Interviewer: The target is the bacterial ribonuclease VapC: MASFFVDTNVFLRFLTNDDPAKAKRAETLFRDALRGKVKLATSLLVIAEIVWTLESFYKLEKSDIAAKVEKILNTPNLFCPETPLLFMALDLYVHANIDFVDAYNAFHMKEQGLTEILTYDRKHFARIPWVQIGEL

The starting nanobody, numbered sequentially along its chain, is: EVKLVESGGGLVQPGGSLRLSCAASGSVSGLLMMGWYRQTPGKQRDLVADIYHNIYMIYGDSVKGRFTISRDNTKNTVYLQMNSLKPEDTAVYYCYGFNYNLEVYWGQGTQVTVSS

Co-folded model of the target and the binder:
Amino acid sequence: MASFFVDTNVFLRFLTNDDPAKAKRAETLFRDALRGKVKLATSLLVIAEIVWTLESFYKLEKSDIAAKVEKILNTPNLFCPETPLLFMALDLYVHANIDFVDAYNAFHMKEQGLTEILTYDRKHFARIPWVQIGEL
Amino acid sequence: EVKLVESGGGLVQPGGSLRLSCAASGSVSGLLMMGWYRQTPGKQRDLVADIYHNIYMIYGDSVKGRFTISRDNTKNTVYLQMNSLKPEDTAVYYCYGFNYNLEVYWGQGTQVTVSS
Repeated sequence: MASFFVDTNVFLRFLTNDDPAKAKRAETLFRDALRGKVKLATSLLVIAEIVWTLESFYKLEKSDIAAKVEKILNTPNLFCPETPLLFMALDLYVHANIDFVDAYNAFHMKEQGLTEILTYDRKHFARIPWVQIGEL
Repeated sequence: EVKLVESGGGLVQPGGSLRLSCAASGSVSGLLMMGWYRQTPGKQRDLVADIYHNIYMIYGDSVKGRFTISRDNTKNTVYLQMNSLKPEDTAVYYCYGFNYNLEVYWGQGTQVTVSS
């Protein structure tokens, strides 16, 4: 079981190094996880917030964002639910230019056997081949 | 343009096994996902299995633990190993795939019949 939950801002300090002292402390934490000294957990909501913040505030390119988030998800002893869906969503985000949360939701509904989505965001979901837009 | 060709369908007894193949040709370097859907008469196509980048697989609930999807990128071919077959697995099995532009390609279908 995990010993600690890691919040969005700890990841952001590490990924951006915009506060070197906090970034160094975060780096030590993730190195300890790599070495098996601690077990860490986070959530898909934290991952989504990281993607949004790196894109909207830090203005990084989608490929750079995906690489940074994949590094987090591949960290030994750092656990996040639904990691396979998150990887697939990141790939669609980069290669098909689909918003990250939309890509995740499209894969999530596919795993649930759901084909129809109720949404006002018709443009983005209309591009996803296994998704049908339902009537509101 | 991508062309998908299925093979390996046929008649099998309950509890038996069958292996489907789907060979992709044409502009195959752009394929993101390949997989299998199946259809019984009068019903919509149901997900059987998807494989993404040779690493991530999604299975339909009714086939989990019995079917295995795999992909050989050197041959641009996906395989569906179907074990412990049941009469309810009887259907036309369609290979499908989609590319970076989210264009979907379908094979012609191959009949699988599990006699009881």

Designer: Every structure and effect here comes from a computed prediction, with no experiment to confirm it.

Interviewer: What happens with Ile58→Tyr in the binder's CDR2 and Asn101→Asp in CDR3?

Designer: The modelled interaction gets stronger, and this design becomes the incumbent. Ile58 lies against target Glu111, whereas tyrosine rests on target Lys110, whose long carbon chain may suit an aromatic ring. Binder position 101 has no lasting contact before or after, but neither mutation can be credited alone.

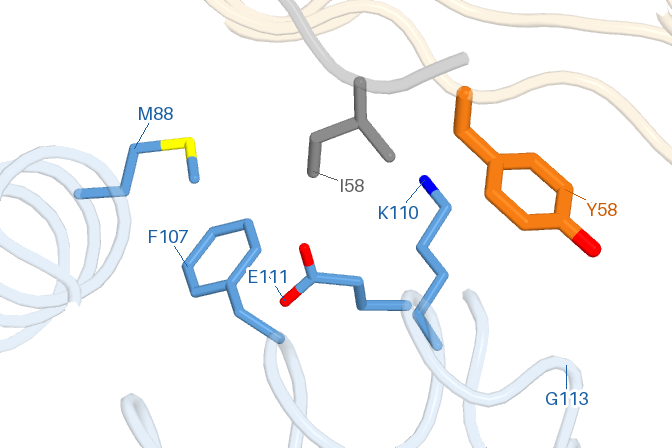
Ile58→Tyr near target Lys110 and Glu111, with the old side chain gray, the new one orange and target residues blue. Here and below, any dashes link polar atoms that lie close in one sampled model; the text counts only contacts that most of the models share.

Interviewer: And Leu32→Tyr in CDR1?

Designer: The modelled interaction is about the same, so the incumbent stays. Leucine only grazes target Asp91 and Leu92, while tyrosine settles against Leu92. Binder Tyr37 and Gln44 gain hydrogen bonds, but binder Tyr52 and Tyr56 lose contacts, so the changes may cancel.

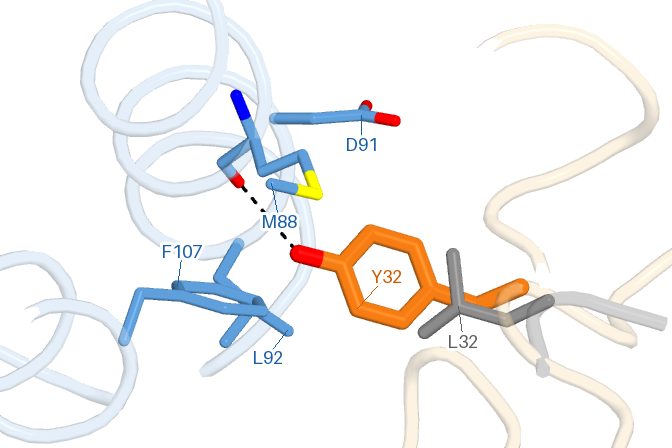
Leu32→Tyr beside target Asp91 and Leu92.

Interviewer: How about His53→Ser in CDR2 with Phe98→Leu in CDR3?

Designer: That pair weakens the modelled interaction and is dropped. Serine loses histidine's hydrogen bond to target Asp91. Leucine still meets target Pro129 and Trp130, but offers their rings no aromatic face. Either change could be responsible.

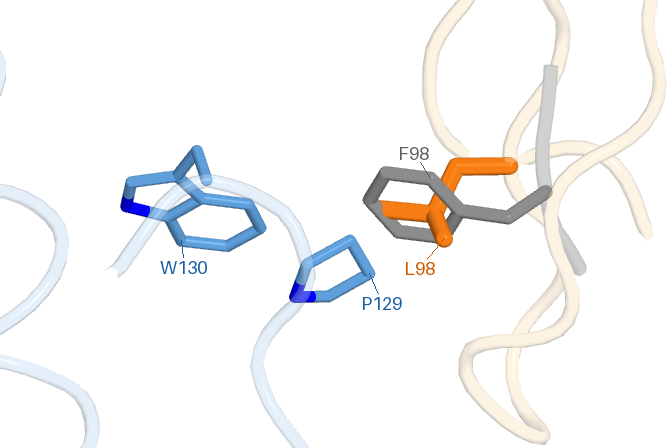
Phe98→Leu beside target Pro129 and Trp130.

Interviewer: What does Tyr52→Ile do in CDR2?

Designer: The modelled interaction gets much weaker, so tyrosine stays. Its ring lies against target Met88, Asp91 and Phe107, and it hydrogen-bonds to Asp91. Isoleucine has neither ring nor hydroxyl, which may be why the binder can no longer be placed reliably.

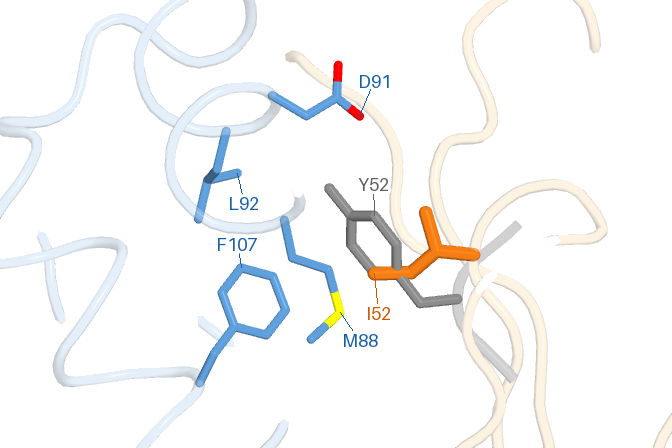
Tyr52→Ile among target Met88, Asp91 and Phe107.

Interviewer: What about Val104→Thr in CDR3?

Designer: The modelled interaction becomes much stronger, giving a new incumbent. Both residues touch target Pro129, so that contact doesn't explain the gain. Elsewhere, binder Tyr37 gains a hydrogen bond to that proline's backbone, binder Tyr96 meets the same proline, and binder Leu47 reaches target Lys110, while binder Tyr52 and Tyr56 shed contacts. Swapping a methyl for a hydroxyl may let the nanobody settle differently.

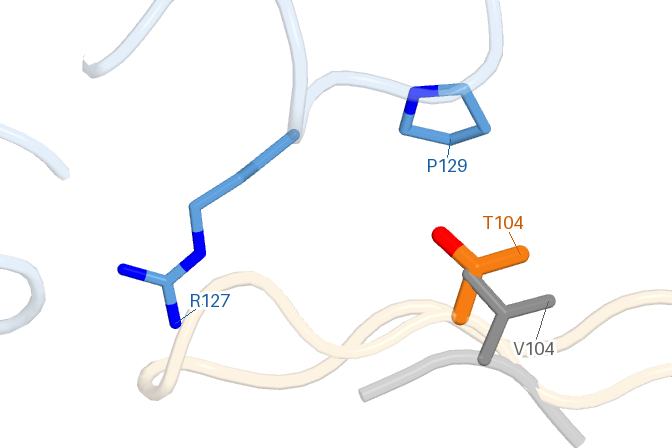
Val104→Thr near target Arg127 and Pro129.

Interviewer: Suppose Tyr52→Phe comes with Tyr100→Gln in CDR3?

Designer: The result is a much weaker modelled interaction, and neither is kept. Phenylalanine still touches target Met88 and Asp91, and glutamine still touches target His95, but both tyrosines' hydrogen bonds to Asp91 disappear. Binder His53 picks up a bond to that aspartate, apparently without compensating.

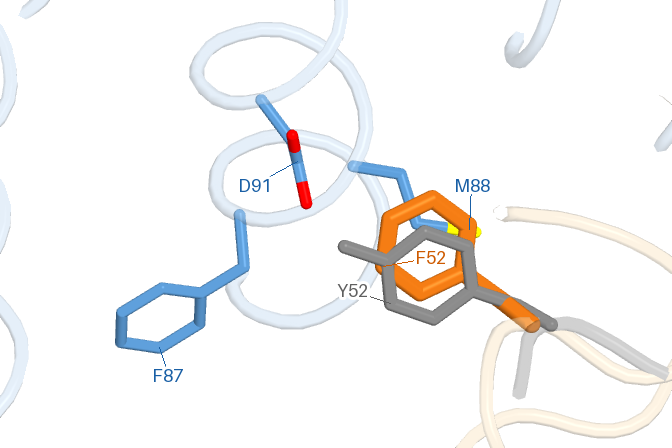
Tyr52→Phe beside target Phe87, Met88 and Asp91.

Interviewer: How does Leu32→Arg fare?

Designer: It makes the modelled interaction much weaker and is discarded. In the incumbent, binder Leu32 sits against target Leu92. A long, charged side chain probably suits that greasy spot poorly, though the binder's placement is too uncertain to show what arginine does.

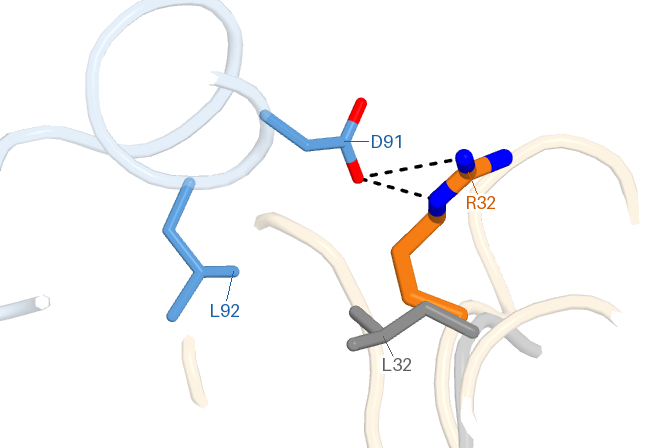
Leu32→Arg near target Asp91 and Leu92.

Interviewer: And Tyr58→Phe together with Tyr100→Ala?

Designer: The modelled interaction gets weaker, so the incumbent stands. Phenylalanine retains target Lys110 and Glu111 and adds target Met88 and Phe107. Alanine keeps target His95 but loses target Asp91, hydrogen bond included. That loss, with others at binder Tyr37, Leu47 and Phe98, may outweigh the added packing.

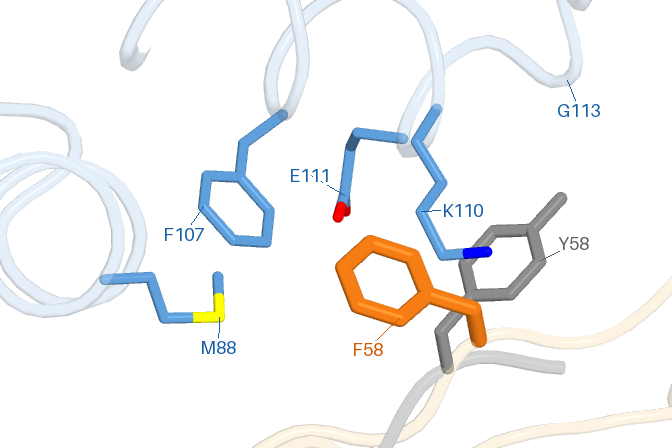
Tyr58→Phe among target Met88, Phe107, Lys110 and Glu111.

Interviewer: What comes of Tyr58→Glu?

Designer: A much weaker modelled interaction, so Tyr58 remains. The tyrosine lies across target Lys110 and Glu111. Glutamate might seem a partner for the lysine, but it removes the ring and could repel the neighbouring glutamate. No dependable arrangement emerges to check that reading.

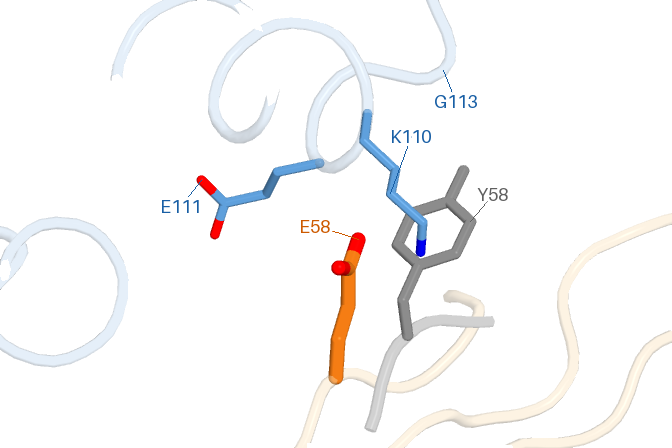
Tyr58→Glu beside target Lys110 and Glu111.

Interviewer: What about Tyr52→Lys with Tyr96→Phe in CDR3?

Designer: The modelled interaction weakens sharply, and both are dropped. In the incumbent, Tyr52 hydrogen-bonds to target Asp91 and Tyr96 leans on target Pro129; the new design has no trustworthy placement. Losing a ring is chemically more drastic than losing a hydroxyl, but this pair cannot assign blame.

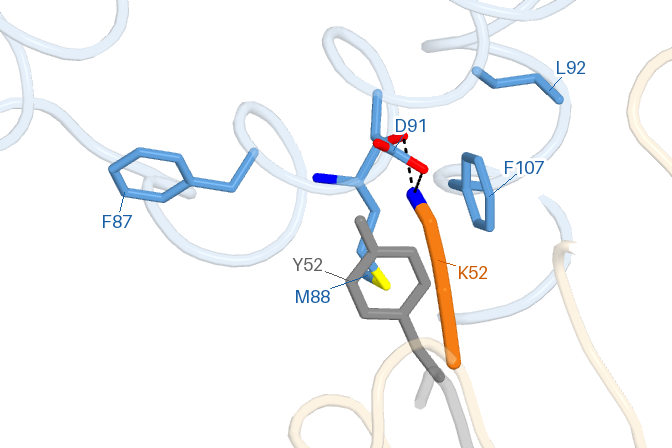
Tyr52→Lys among target Met88, Asp91, Leu92 and Phe107.

Interviewer: How do Tyr96→Pro and Phe98→Met do together?

Designer: The modelled interaction is essentially unchanged, and the incumbent stays. Binder position 96 lets go of target Pro129, while methionine keeps target Pro129 and Trp130 but loses target Ile128. The binder shifts, losing other contacts but bringing its Tyr52 against target Phe107, Lys110 and Trp130, which may compensate.

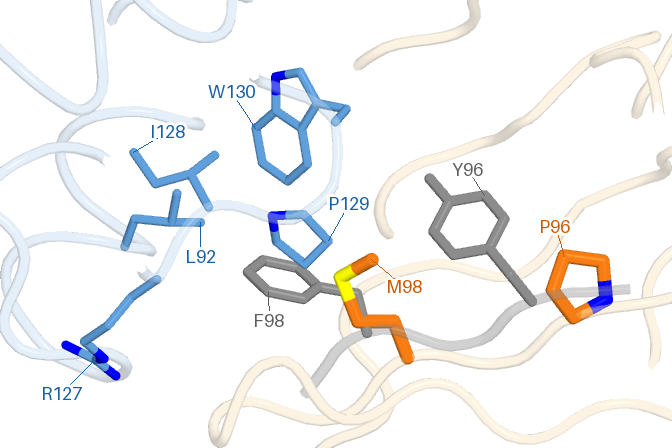
Tyr96→Pro and Phe98→Met near target Ile128, Pro129 and Trp130.

Interviewer: And Tyr96→Val with Leu102→Phe, also in CDR3?

Designer: Together they make the modelled interaction much weaker and are set aside. Valine loses target Pro129. Phenylalanine keeps leucine's contacts with target Ala96, His124 and Arg127 and adds target Ile98, so the contacts don't readily explain the drop. Since the proline design tolerates losing Tyr96, the bulkier Phe102 is a suspect, though unproven.

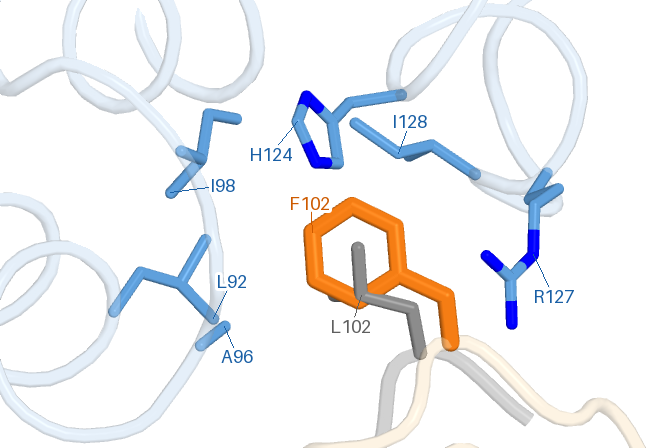
Leu102→Phe among target Ala96, Ile98, His124 and Arg127.

Interviewer: What does Tyr52→Lys do by itself?

Designer: The modelled interaction gets much weaker, so tyrosine is retained. The binder again lacks a reliable placement, this time without any change at its position 96. Lysine could in principle pair with target Asp91, but charge seems no substitute for a ring that covers target Met88 while presenting a hydroxyl to the aspartate.

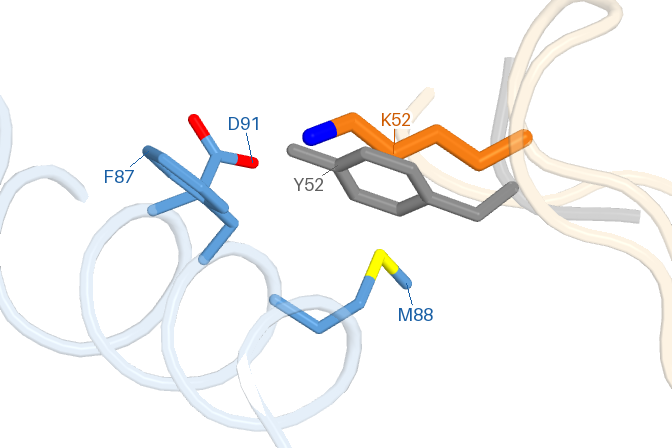
Tyr52→Lys beside target Phe87, Met88 and Asp91.

Interviewer: How about Tyr52→Val plus Tyr100→Glu?

Designer: This design's modelled interaction is far weaker, and it is rejected. Its position on the target is uncertain. Both tyrosines that bond to target Asp91 are gone: valine's side chain cannot donate a hydrogen bond, and glutamate may repel the aspartate.

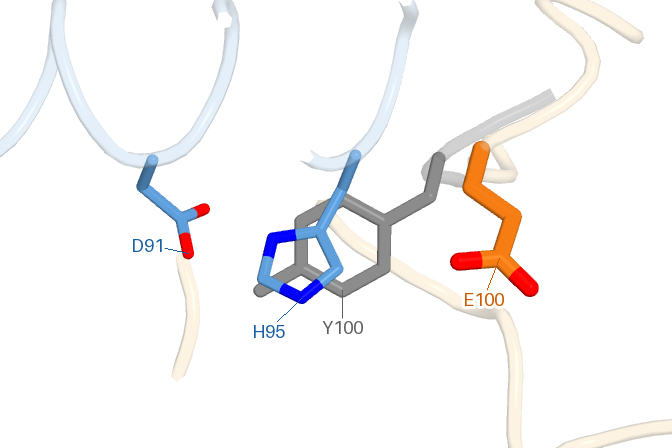
Tyr100→Glu near target Asp91 and His95.

Interviewer: What if Leu32→Tyr is paired with Leu102→Ile?

Designer: The modelled interaction gets weaker, leaving the incumbent in place. Tyrosine keeps target Leu92 and adds target Trp130, but isoleucine loses target Ala96 and His124, holding only Arg127. Contacts also reshuffle elsewhere. Leu32→Tyr alone is neutral on an earlier incumbent, which suggests that isoleucine's different branching is the problem.

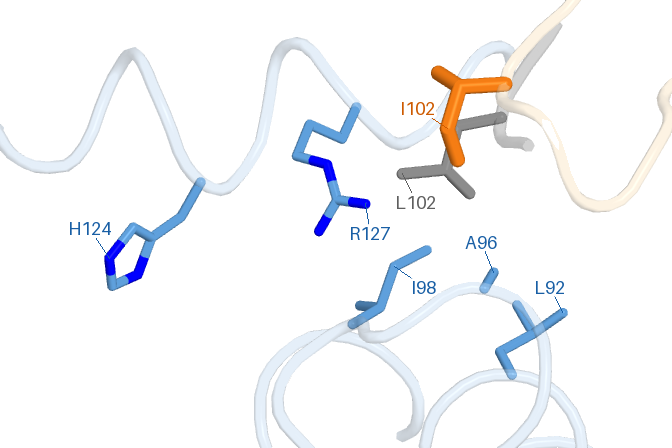
Leu102→Ile among target Ala96, His124 and Arg127.

Interviewer: And Met57→Ser in CDR2 with Phe98→Trp?

Designer: The modelled interaction gets stronger, and both join the incumbent. Tryptophan keeps phenylalanine's contacts with target Ile128, Pro129 and Trp130, reaches target Leu92 and hydrogen-bonds to the backbone of target Arg127, although binder Thr104 loses its contact with the proline. Binder position 57 makes no consistent contact either way. Tryptophan's larger ring and NH donor are the likelier cause, but no design isolates them.

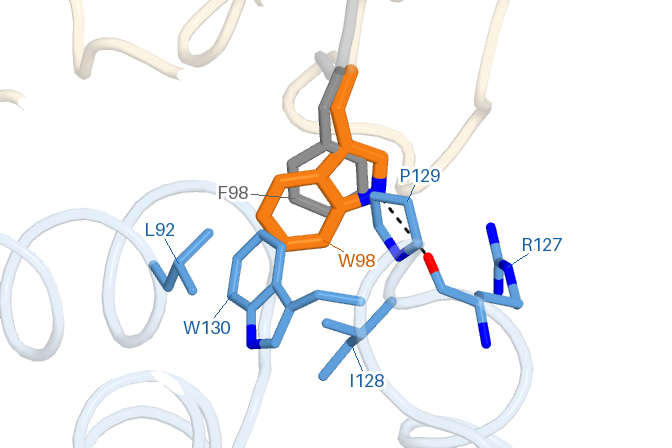
Phe98→Trp beside target Leu92, Arg127, Ile128, Pro129 and Trp130.

Interviewer: Which design is best overall?

Designer: The one carrying Met57→Ser, Ile58→Tyr, Phe98→Trp, Asn101→Asp and Val104→Thr. Its modelled interaction is much stronger than the starting design's, and its interface is predicted with confidence. Its sequence is: EVKLVESGGGLVQPGGSLRLSCAASGSVSGLLMMGWYRQTPGKQRDLVADIYHNIYSYYGDSVKGRFTISRDNTKNTVYLQMNSLKPEDTAVYYCYGWNYDLETYWGQGTQVTVSS

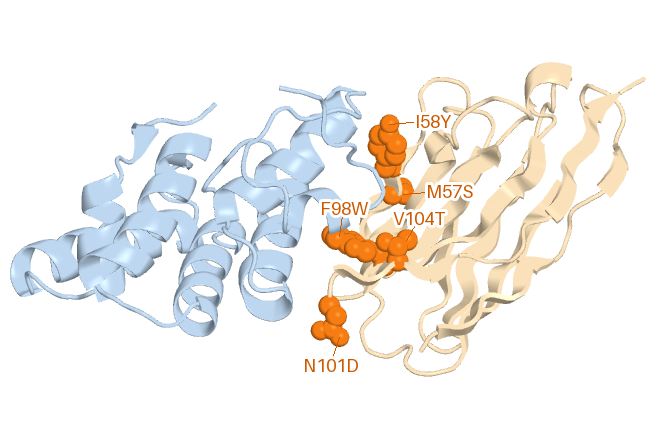
The whole final complex, with the target pale blue, the binder pale orange and side chains that differ from the start as orange spheres.

Interviewer: So what does this target want from a binder?

Designer: Along the target's helices, the predictions favor aromatic hydrogen-bond donors around Asp91, supplied by binder Tyr52 and Tyr100, which also cover target Met88 and His95 respectively. Binder Tyr56 covers target Pro84 and Met88. Target Lys110 takes a salt bridge from binder Asp50 and packing from binder Leu47 and Tyr58.

At the target's Arg127 to Trp130 stretch, they favor broad rings that can bond to backbone, as binder Trp98 and framework Tyr37 do. Threonine beats valine at binder position 104, the clearest single gain, and leucine suits binder positions 32 and 102.

They disfavor aliphatic or charged replacements for binder Tyr52, arginine at 32 and glutamate at 58. Designs replacing binder Tyr100 or Leu102 also fare worse, though always alongside another mutation. Extra contacts alone do not guarantee a stronger modelled interaction.